The target was a DUF2922 family protein.

Target sequence: MEKKTLQMVFTTQGGSTMTISVNDPKSNLTDNEVKSAMEELITLGVFTSSTGDPIAKKSAQIITQTTQELSLA

Starting antibody Fv, with VH and VL each numbered sequentially: VH: EVQLQQSGAELVRAGSSVKMSCKASGYTYSNSVMNWVKQRPGQGLEWIGYIMPFFEATKYNEKFKGKTTLTVDKSSSTAYMQLRSLTSEDSAVYFCARKDLLMLRDNSWYWGQGTTLTVSS VL: DISMTQGTSSLSARLGDRVTISCRASQDLSLLLNWYQQKPDGTVSLLIYYISSLESGVPSRFSGSGSGTDYSLTISTLEQEDIATYFCQQKRRIPFTFGGGTKLEIK

This is the structural model for those sequences.
Amino acid sequence: MEKKTLQMVFTTQGGSTMTISVNDPKSNLTDNEVKSAMEELITLGVFTSSTGDPIAKKSAQIITQTTQELSLA
Amino acid sequence: EVQLQQSGAELVRAGSSVKMSCKASGYTYSNSVMNWVKQRPGQGLEWIGYIMPFFEATKYNEKFKGKTTLTVDKSSSTAYMQLRSLTSEDSAVYFCARKDLLMLRDNSWYWGQGTTLTVSS
Amino acid sequence: DISMTQGTSSLSARLGDRVTISCRASQDLSLLLNWYQQKPDGTVSLLIYYISSLESGVPSRFSGSGSGTDYSLTISTLEQEDIATYFCQQKRRIPFTFGGGTKLEIK
């Protein structure tokens, strides 16, 4: 069983980072869609951190977790 | 599937106020953004502003700040737009349009059918 | 404010033609450009978001392209149901301005 999480990392006004995560992103998500969503998050101005608002994209990754159930019988 | 149902056409006198509604059915996500758009006859589309119900945050096109107030009733999943001090320049079709915060899931924009406002002198 | 210019307000084409509608911004949009279709009955729907991503249910004959300040919507094979007015919109800076629209008719 696979479970996917998209993590988007931004630099903040105060020079640190913040991460916004999306569980179960759509299949066939493209690099352009991720870049665009990150730009949209910067534009919206509703997210913040202890070091300020996100001001630039830093990195993004999809984390895939696979669970294998083991038999105990 | 989200459907947006807007209130019916309005005929109102100049100088008065009007409040129109946009009801979301099928669901209300906490991360949605409800936009409002004006279209005058023979003219293009003009963005008025948005409201984010979860954050209770609004943003306005500066042109409309003194003209409009955007609100939401979360219990009925209904967004409202009030226009005040009406003039003939306010005669238009007004659309609500809902968007999920990000286009990273299989969600989309939904537009209401529009509300026609006619302001008489 | 970011101004959006659609240089052609009206365009006529034959069924099966390849049609391209242009949109120009006064500044870079950082990928935040959408296209909308308004049918003759007044209904509006999203066609394309983030320059080139098709909204769910939109036929593959529609495509979007562009970068920086210059953008295009293309219909590869024009069909009768594509009679509509097409608007671009920038989502880079408030106010989120629209282009003036391009009315597409079939001759």

Every structure and effect described here comes from comparing computer predictions of the complex, and none was measured.

## Design 1: VL L32W

Within the binder, the VL L32W change sharply decreased predicted affinity for the target. VL Leu32 had rested against Ser36, Glu39 and Glu40 on a target helix. With tryptophan there, the antibody could not be placed reliably, perhaps because the large ring did not fit.

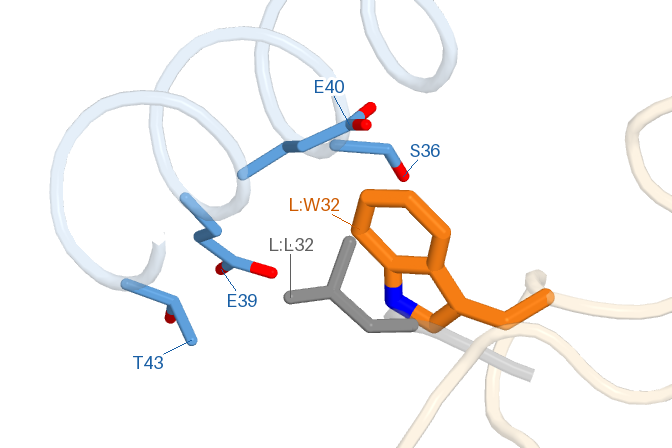
VL L32W, with the old side chain in gray, the new one in orange, and target Ser36, Glu39, Glu40 and Thr43 in blue. In every panel, a dashed line is a polar contact in that particular model; the text follows the consensus of the predictions, so the two can differ.

## Design 2: VH L104Y and VL L32G

The variant with VH L104Y and VL L32G was predicted to be a much weaker binder than the incumbent, still the starting antibody. VH Leu104 had nestled among target Leu6, Met8, Leu29 and Ala37, with a backbone hydrogen bond to target Lys26. No dependable arrangement emerged for the variant. Tyrosine may have crowded that hydrophobic patch, or glycine may have left the target helix unsupported.

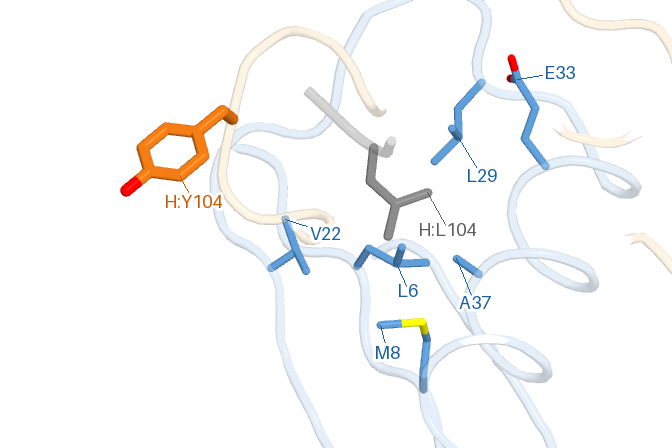
VH L104Y, laid onto the earlier design's pose, near target Leu6, Met8, Leu29 and Ala37.

## Design 3: VL L31T and Y50I

Let's talk about VL L31T and Y50I. Together they badly hurt predicted binding. VL Leu31 had touched target Lys35 and Ser36, while VL Tyr50 lay across target Glu33, Ser36 and Ala37 and hydrogen-bonded to Glu40. Isoleucine offers neither a ring nor a hydroxyl, a plausible cost, but the new complex was too uncertain to inspect.

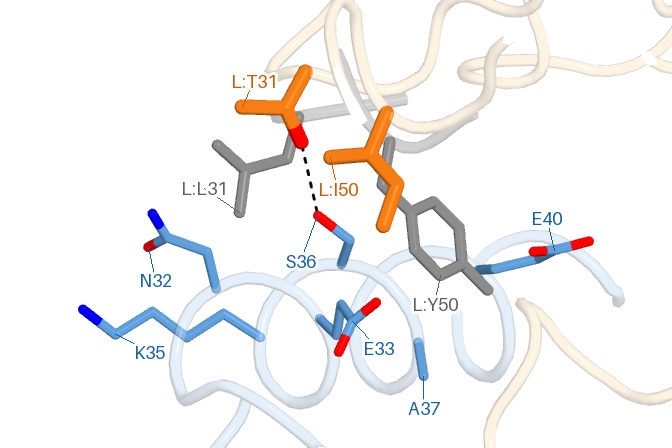
VL Y50I and L31T beside target Glu33, Lys35, Ser36, Ala37 and Glu40.

## Design 4: VL Y49S

Taken on its own, VL Y49S appeared to strongly disfavor binding in the prediction. Although a framework residue, VL Tyr49 had hydrogen-bonded to target Lys26 and Glu33. The variant had no convincing placement. Serine keeps a hydroxyl, but probably holds it too close to the backbone to reach those partners.

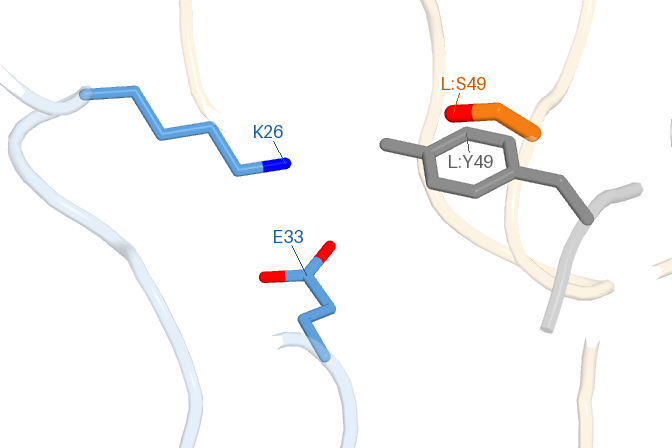
VL Y49S with target Lys26 and Glu33.

## Design 5: VH D106W and VL L32Y

In this model, VH D106W with VL L32Y appeared to leave the binder far worse at binding the target. VH Asp106 had only grazed target Lys26, whereas VL Leu32 sat directly against the target helix. The new geometry was unreliable. The result echoed design 1, hinting that aromatic rings suit VL position 32 poorly, though the VH tryptophan may have contributed.

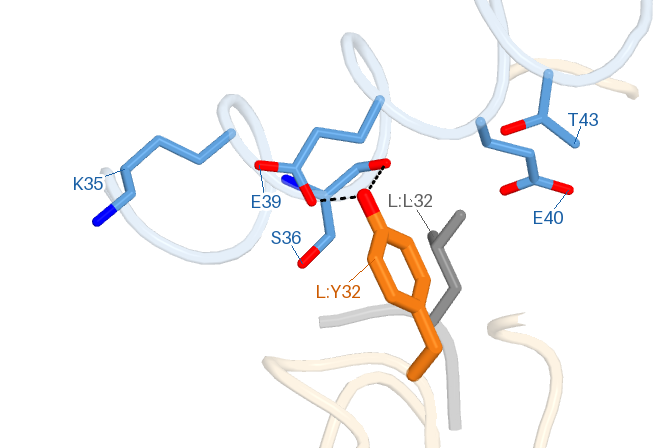
VL L32Y beside target Ser36, Glu39, Glu40 and Thr43.

## Design 6: VH F55L and VL R92T

The computed binding call for VH F55L with VL R92T was a loss. VH Phe55 had leaned on target Phe47, and the smaller leucine found no lasting contact. VL Arg92 had made a backbone hydrogen bond to target Thr43, which its replacement merely brushed. VL Ser30 traded packing against target Glu39 for a hydrogen bond, apparently without making up the difference.

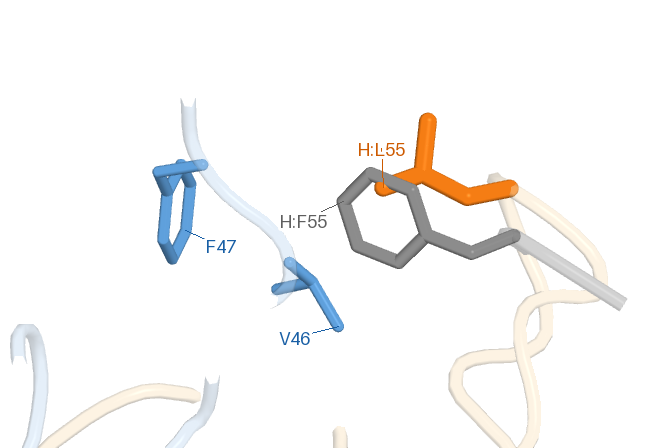
VH F55L with target Val46 and Phe47.

## Design 7: VH M52I and VL K91T

The VH M52I and VL K91T changes did not appreciably alter the binder's predicted affinity. Isoleucine preserved the hydrophobic contact of VH Met52 with target Val46. Threonine gave up the salt bridge from VL Lys91 to target Glu40, suggesting that the bridge was dispensable, unless the two mutations offset each other. Neither was kept.

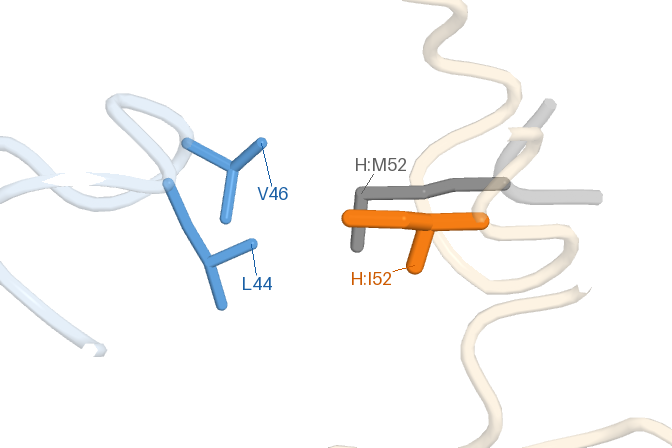
VH M52I near target Leu44 and Val46.

## Design 8: VH A57I

The VH A57I variant was predicted to be a stronger binder than the incumbent, and replaced it. VH Ala57 had made no consistent contact, but isoleucine reached Val46 in a target loop, probably burying more hydrophobic surface. Elsewhere, VH Leu102 gained contact with target Glu40, and VL Arg92 lost its backbone hydrogen bond to target Thr43.

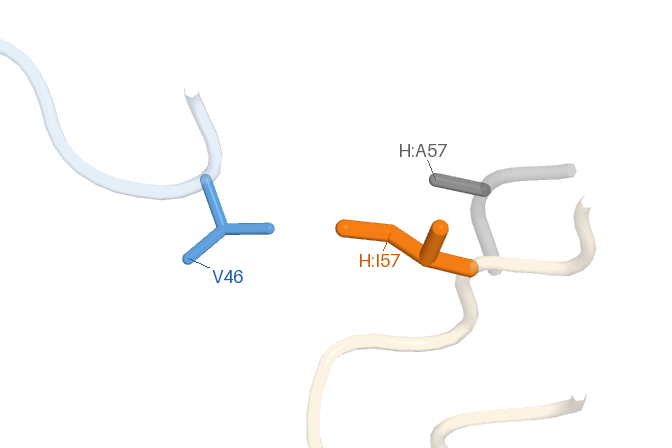
VH A57I beside target Val46.

## Design 9: VH F55N and L104T

Next came VH F55N and L104T. The pair helped predicted binding and joined A57I in the incumbent. VH Asn55 exchanged the old ring's contact with target Phe47 for a hydrogen bond to the backbone of target Val46, a job well suited to an amide. VH Thr104 left the hydrophobic patch that leucine had occupied and only skimmed target Val22, Asn23, Asp24 and Lys26.

Other contacts shifted too. VH Asn31 met target Phe47, and VH Tyr50 gained contact with target Val46 and a hydrogen bond to the backbone of target Leu44. VH Leu102 withdrew from target Ala37, Glu40 and Leu41. The gain may reflect better seating around the target loop, but neither mutation can take sole credit.

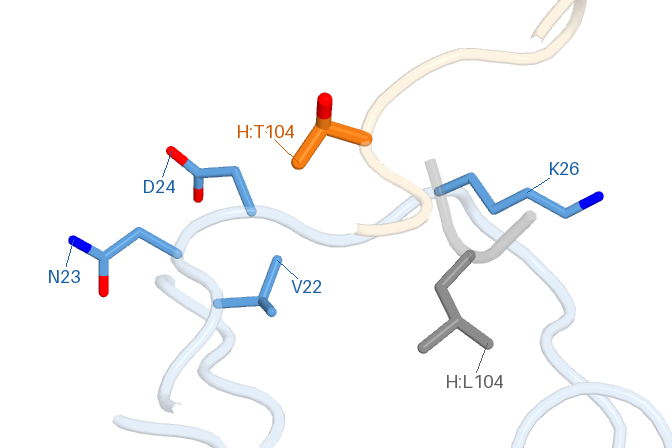
VH L104T, with the old binder laid onto the new pose, near target Val22, Asn23, Asp24 and Lys26.

## Design 10: VH D100R

By itself, VH D100R appeared to disfavor modelled binding. Neither side chain consistently touched the target, so direct contacts did not explain the result. The effect may have been indirect: VH Leu102 replaced VH Leu101 against target Leu41, VL Ser30 lost its packing with target Glu39, and VL Tyr49 lost its hydrogen bond to target Glu33.

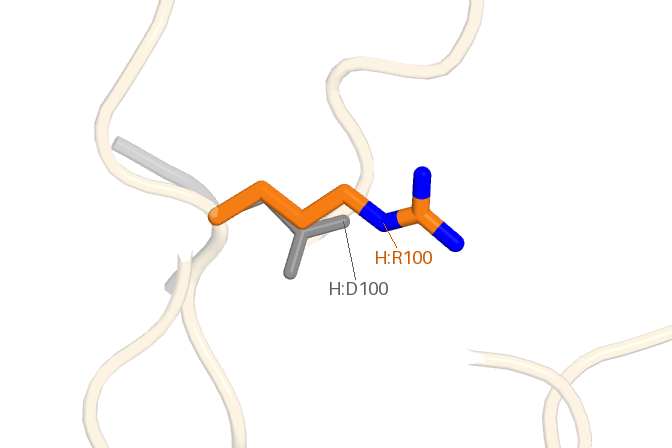
VH D100R, with no target residue close enough to be drawn.

## Design 11: VL L32G

In this model, VL L32G appeared to leave the binder worse at binding the target. Removing the side chain erased its contacts with target Ser36, Glu39 and Glu40, while VL Ser30 switched from packing to hydrogen bonding with target Glu39. Alongside the aromatic variants, this suggested that leucine was about the size this space could use.

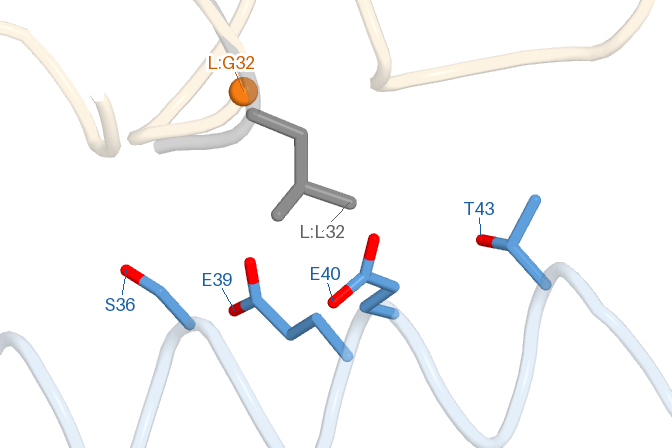
VL L32G opposite target Ser36, Glu39, Glu40 and Thr43.

## Design 12: VL L31D and K91S

The predicted binding call for VL L31D with K91S was a gain, and both were carried forward. VL Leu31 had lain against target Asn32, Lys35 and Ser36, while aspartate kept only a light touch on Ser36. VL Ser91 replaced the lysine's salt bridge to target Glu40 with a hydrogen bond, and VH Leu102 regained target Leu41.

Since VH Lys99 also paired with target Glu40, a compact hydroxyl may have been enough at VL position 91. Aspartate may also have suited its polar surroundings better than leucine did. The two effects were not separated.

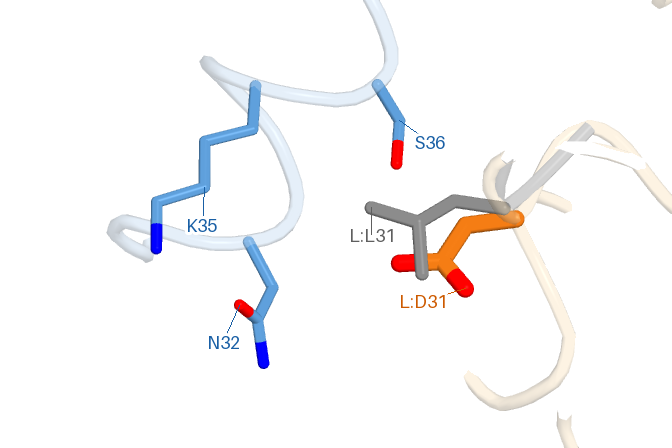
VL L31D near target Asn32, Lys35 and Ser36.

## Design 13: VH M103L and VL I94L

Within the binder, VH M103L and VL I94L left expected affinity about the same, and were not adopted. Like the methionine, VH Leu103 made a backbone hydrogen bond with target Lys26 and touched target Leu29 and Ala37, though some packing moved from Lys26 to Val34. VL Leu94 settled more firmly against target Thr43, while VL Ser53 lost its hydrogen bond to target Glu33. These conservative swaps seemed to balance out.

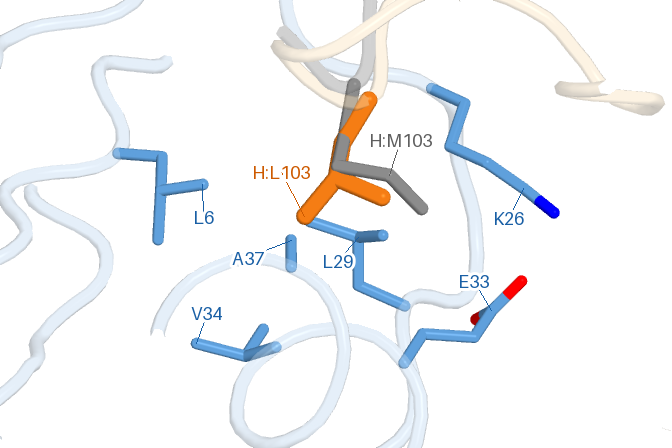
VH M103L among target Lys26, Leu29, Val34 and Ala37.

## Design 14: VH V33L and M52A

The variant with VH V33L and M52A was essentially no different from the incumbent in predicted binding, so the incumbent stayed. VH Leu33 reached target Leu44 and Val46, where valine had scarcely made contact. VH Ala52 kept target Val46 but lost Phe47, and VH Phe54 came into contact with both. VH Leu101 lost target Leu44. Hydrophobic coverage seemed simply to have been redistributed.

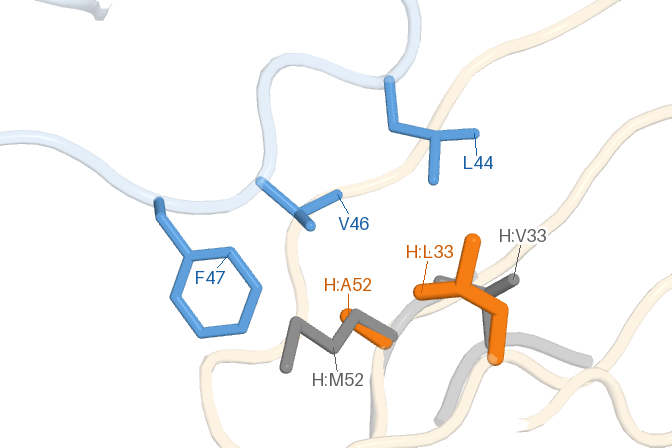
VH M52A and V33L with target Leu44, Val46 and Phe47.

## Design 15: VH M52A and VL I94L

Now consider VH M52A with VL I94L. The pair made little difference to computed binding and was set aside. VH Ala52 only brushed target Val46, but VH Phe54 again covered target Val46 and Phe47, apparently standing in for the methionine. VL Leu94 pressed against target Thr43 and VL Ser91 against target Glu40, while VH Leu101 again lost target Leu44.

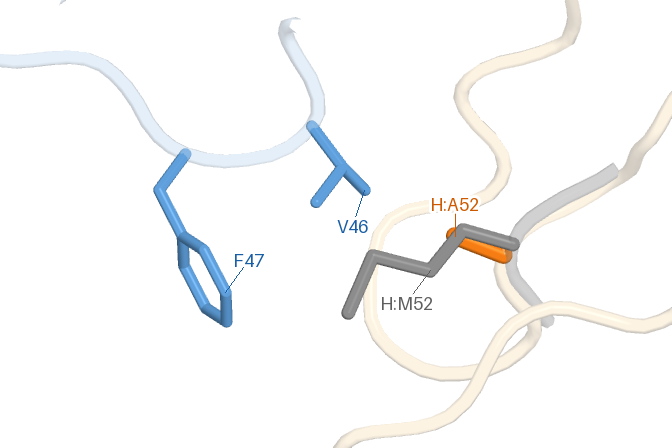
VH M52A beside target Val46 and Phe47.

## Design 16: VH M103K and VL Y50R

Taken together, VH M103K and VL Y50R appeared to strongly disfavor predicted binding. VH Met103 had tucked against target Lys26, Leu29 and Ala37, and VL Tyr50 had spanned the target helix from Glu33 to Glu40. The variant yielded no trustworthy complex. Despite the nearby glutamates, positive charges were probably poor substitutes for a nonpolar chain and a flat ring.

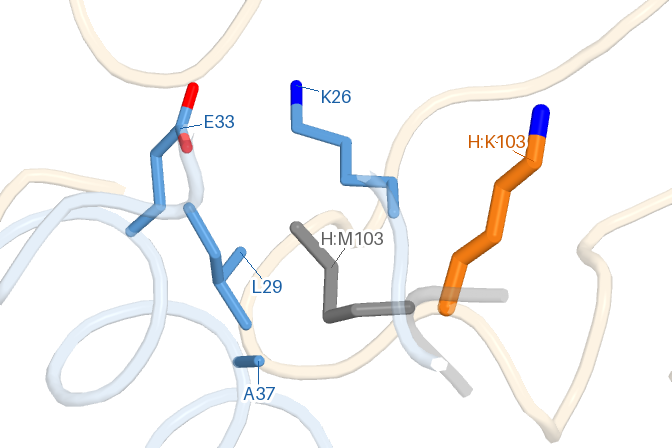
VH M103K, laid onto the earlier design's pose, near target Lys26, Leu29, Glu33 and Ala37.

## Design 17: VL Y50L

As modelled, VL Y50L left the binder far worse at binding the target. Leucine still touched target Glu33, but lost the tyrosine's contacts with Ser36, Ala37 and Glu40, including the hydrogen bond. The hydrogen bonds from VL Ser53 to target Glu33 and from VL Ser91 to target Glu40 vanished as well. This single mutation was the clearest sign that the tyrosine anchored the region, consistent with designs 3 and 16.

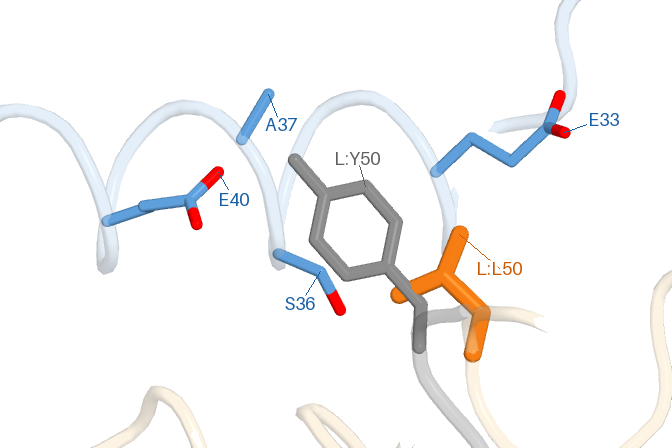
VL Y50L against target Glu33, Ser36, Ala37 and Glu40.

## Design 18: VH N55Y and VL L32K

The computed binding call for VH N55Y with VL L32K was a large loss. VH Tyr55 touched target Phe47 but gave up the asparagine's hydrogen bond to the target Val46 backbone. VL Lys32 stayed against target Ser36 and Glu40 and formed a salt bridge with Glu39.

Nearby, VL Asp31 gained a hydrogen bond to target Ser36 but also approached the like-charged target Glu39. VL Tyr50 lost target Ala37, and VL Ser53 lost its bond to target Glu33. These costs may have outweighed both the salt bridge and a new contact between VH Met103 and target Leu6.

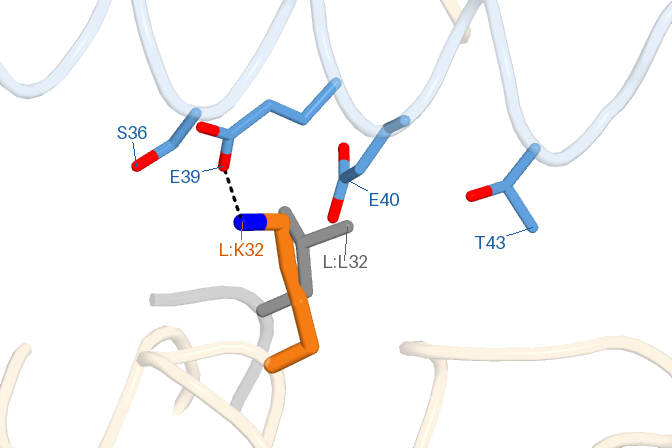
VL L32K beside target Ser36, Glu39, Glu40 and Thr43.

## What this target wants

The best design overall was design 12, carrying VH F55N, A57I and L104T with VL L31D and K91S. It was predicted to bind far better than the starting antibody, although confidence in its interface was only moderate.

Final sequence: VH: EVQLQQSGAELVRAGSSVKMSCKASGYTYSNSVMNWVKQRPGQGLEWIGYIMPFNEITKYNEKFKGKTTLTVDKSSSTAYMQLRSLTSEDSAVYFCARKDLLMTRDNSWYWGQGTTLTVSS VL: DISMTQGTSSLSARLGDRVTISCRASQDLSDLLNWYQQKPDGTVSLLIYYISSLESGVPSRFSGSGSGTDYSLTISTLEQEDIATYFCQQSRRIPFTFGGGTKLEIK

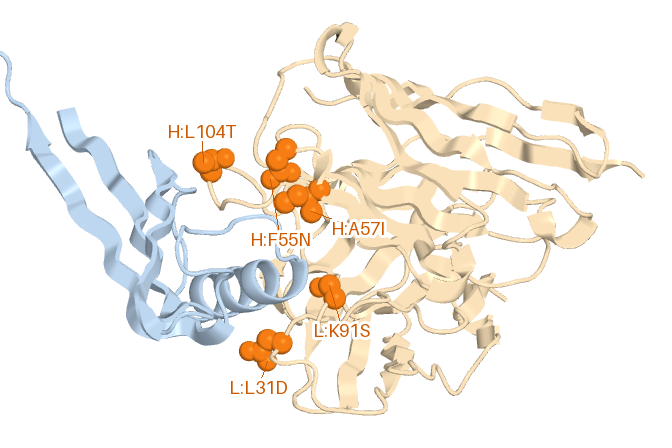
The final complex, with the target in pale blue, the binder in pale orange, and side chains that differ from the start as orange spheres.

Along the target helix from Glu33 to Glu40, the predictions favored tyrosines at VL positions 49 and 50 and a medium-sized nonpolar leucine at VL position 32. Target Glu40 was served by a salt bridge from VH Lys99 and hydrogen bonds from VL Tyr50 and Ser91, with no apparent need for a lysine at VL position 91.

Around target Leu44, Val46 and Phe47, they favored hydrophobic cover, notably from VH Ile57, with VH Tyr50 and Asn55 hydrogen-bonding to the target backbone. VH position 52 tolerated other nonpolar residues in the combinations tried. VH Leu101, Leu102 and Met103 supplied further nonpolar contact, and leucine also served at 103. The small polar residues VH Thr104 and VL Asp31 were each favored as part of a pair.

The predictions argued against replacing either of those VL tyrosines, putting glycine or an aromatic ring at VL position 32, or reversing the charge of VH Asp100. Lysine at VL position 32 or VH position 103 also fared badly, though only paired mutations tested it. On this acidic surface, the predictions favored close fit and well-placed hydrogen bonds over added positive charge.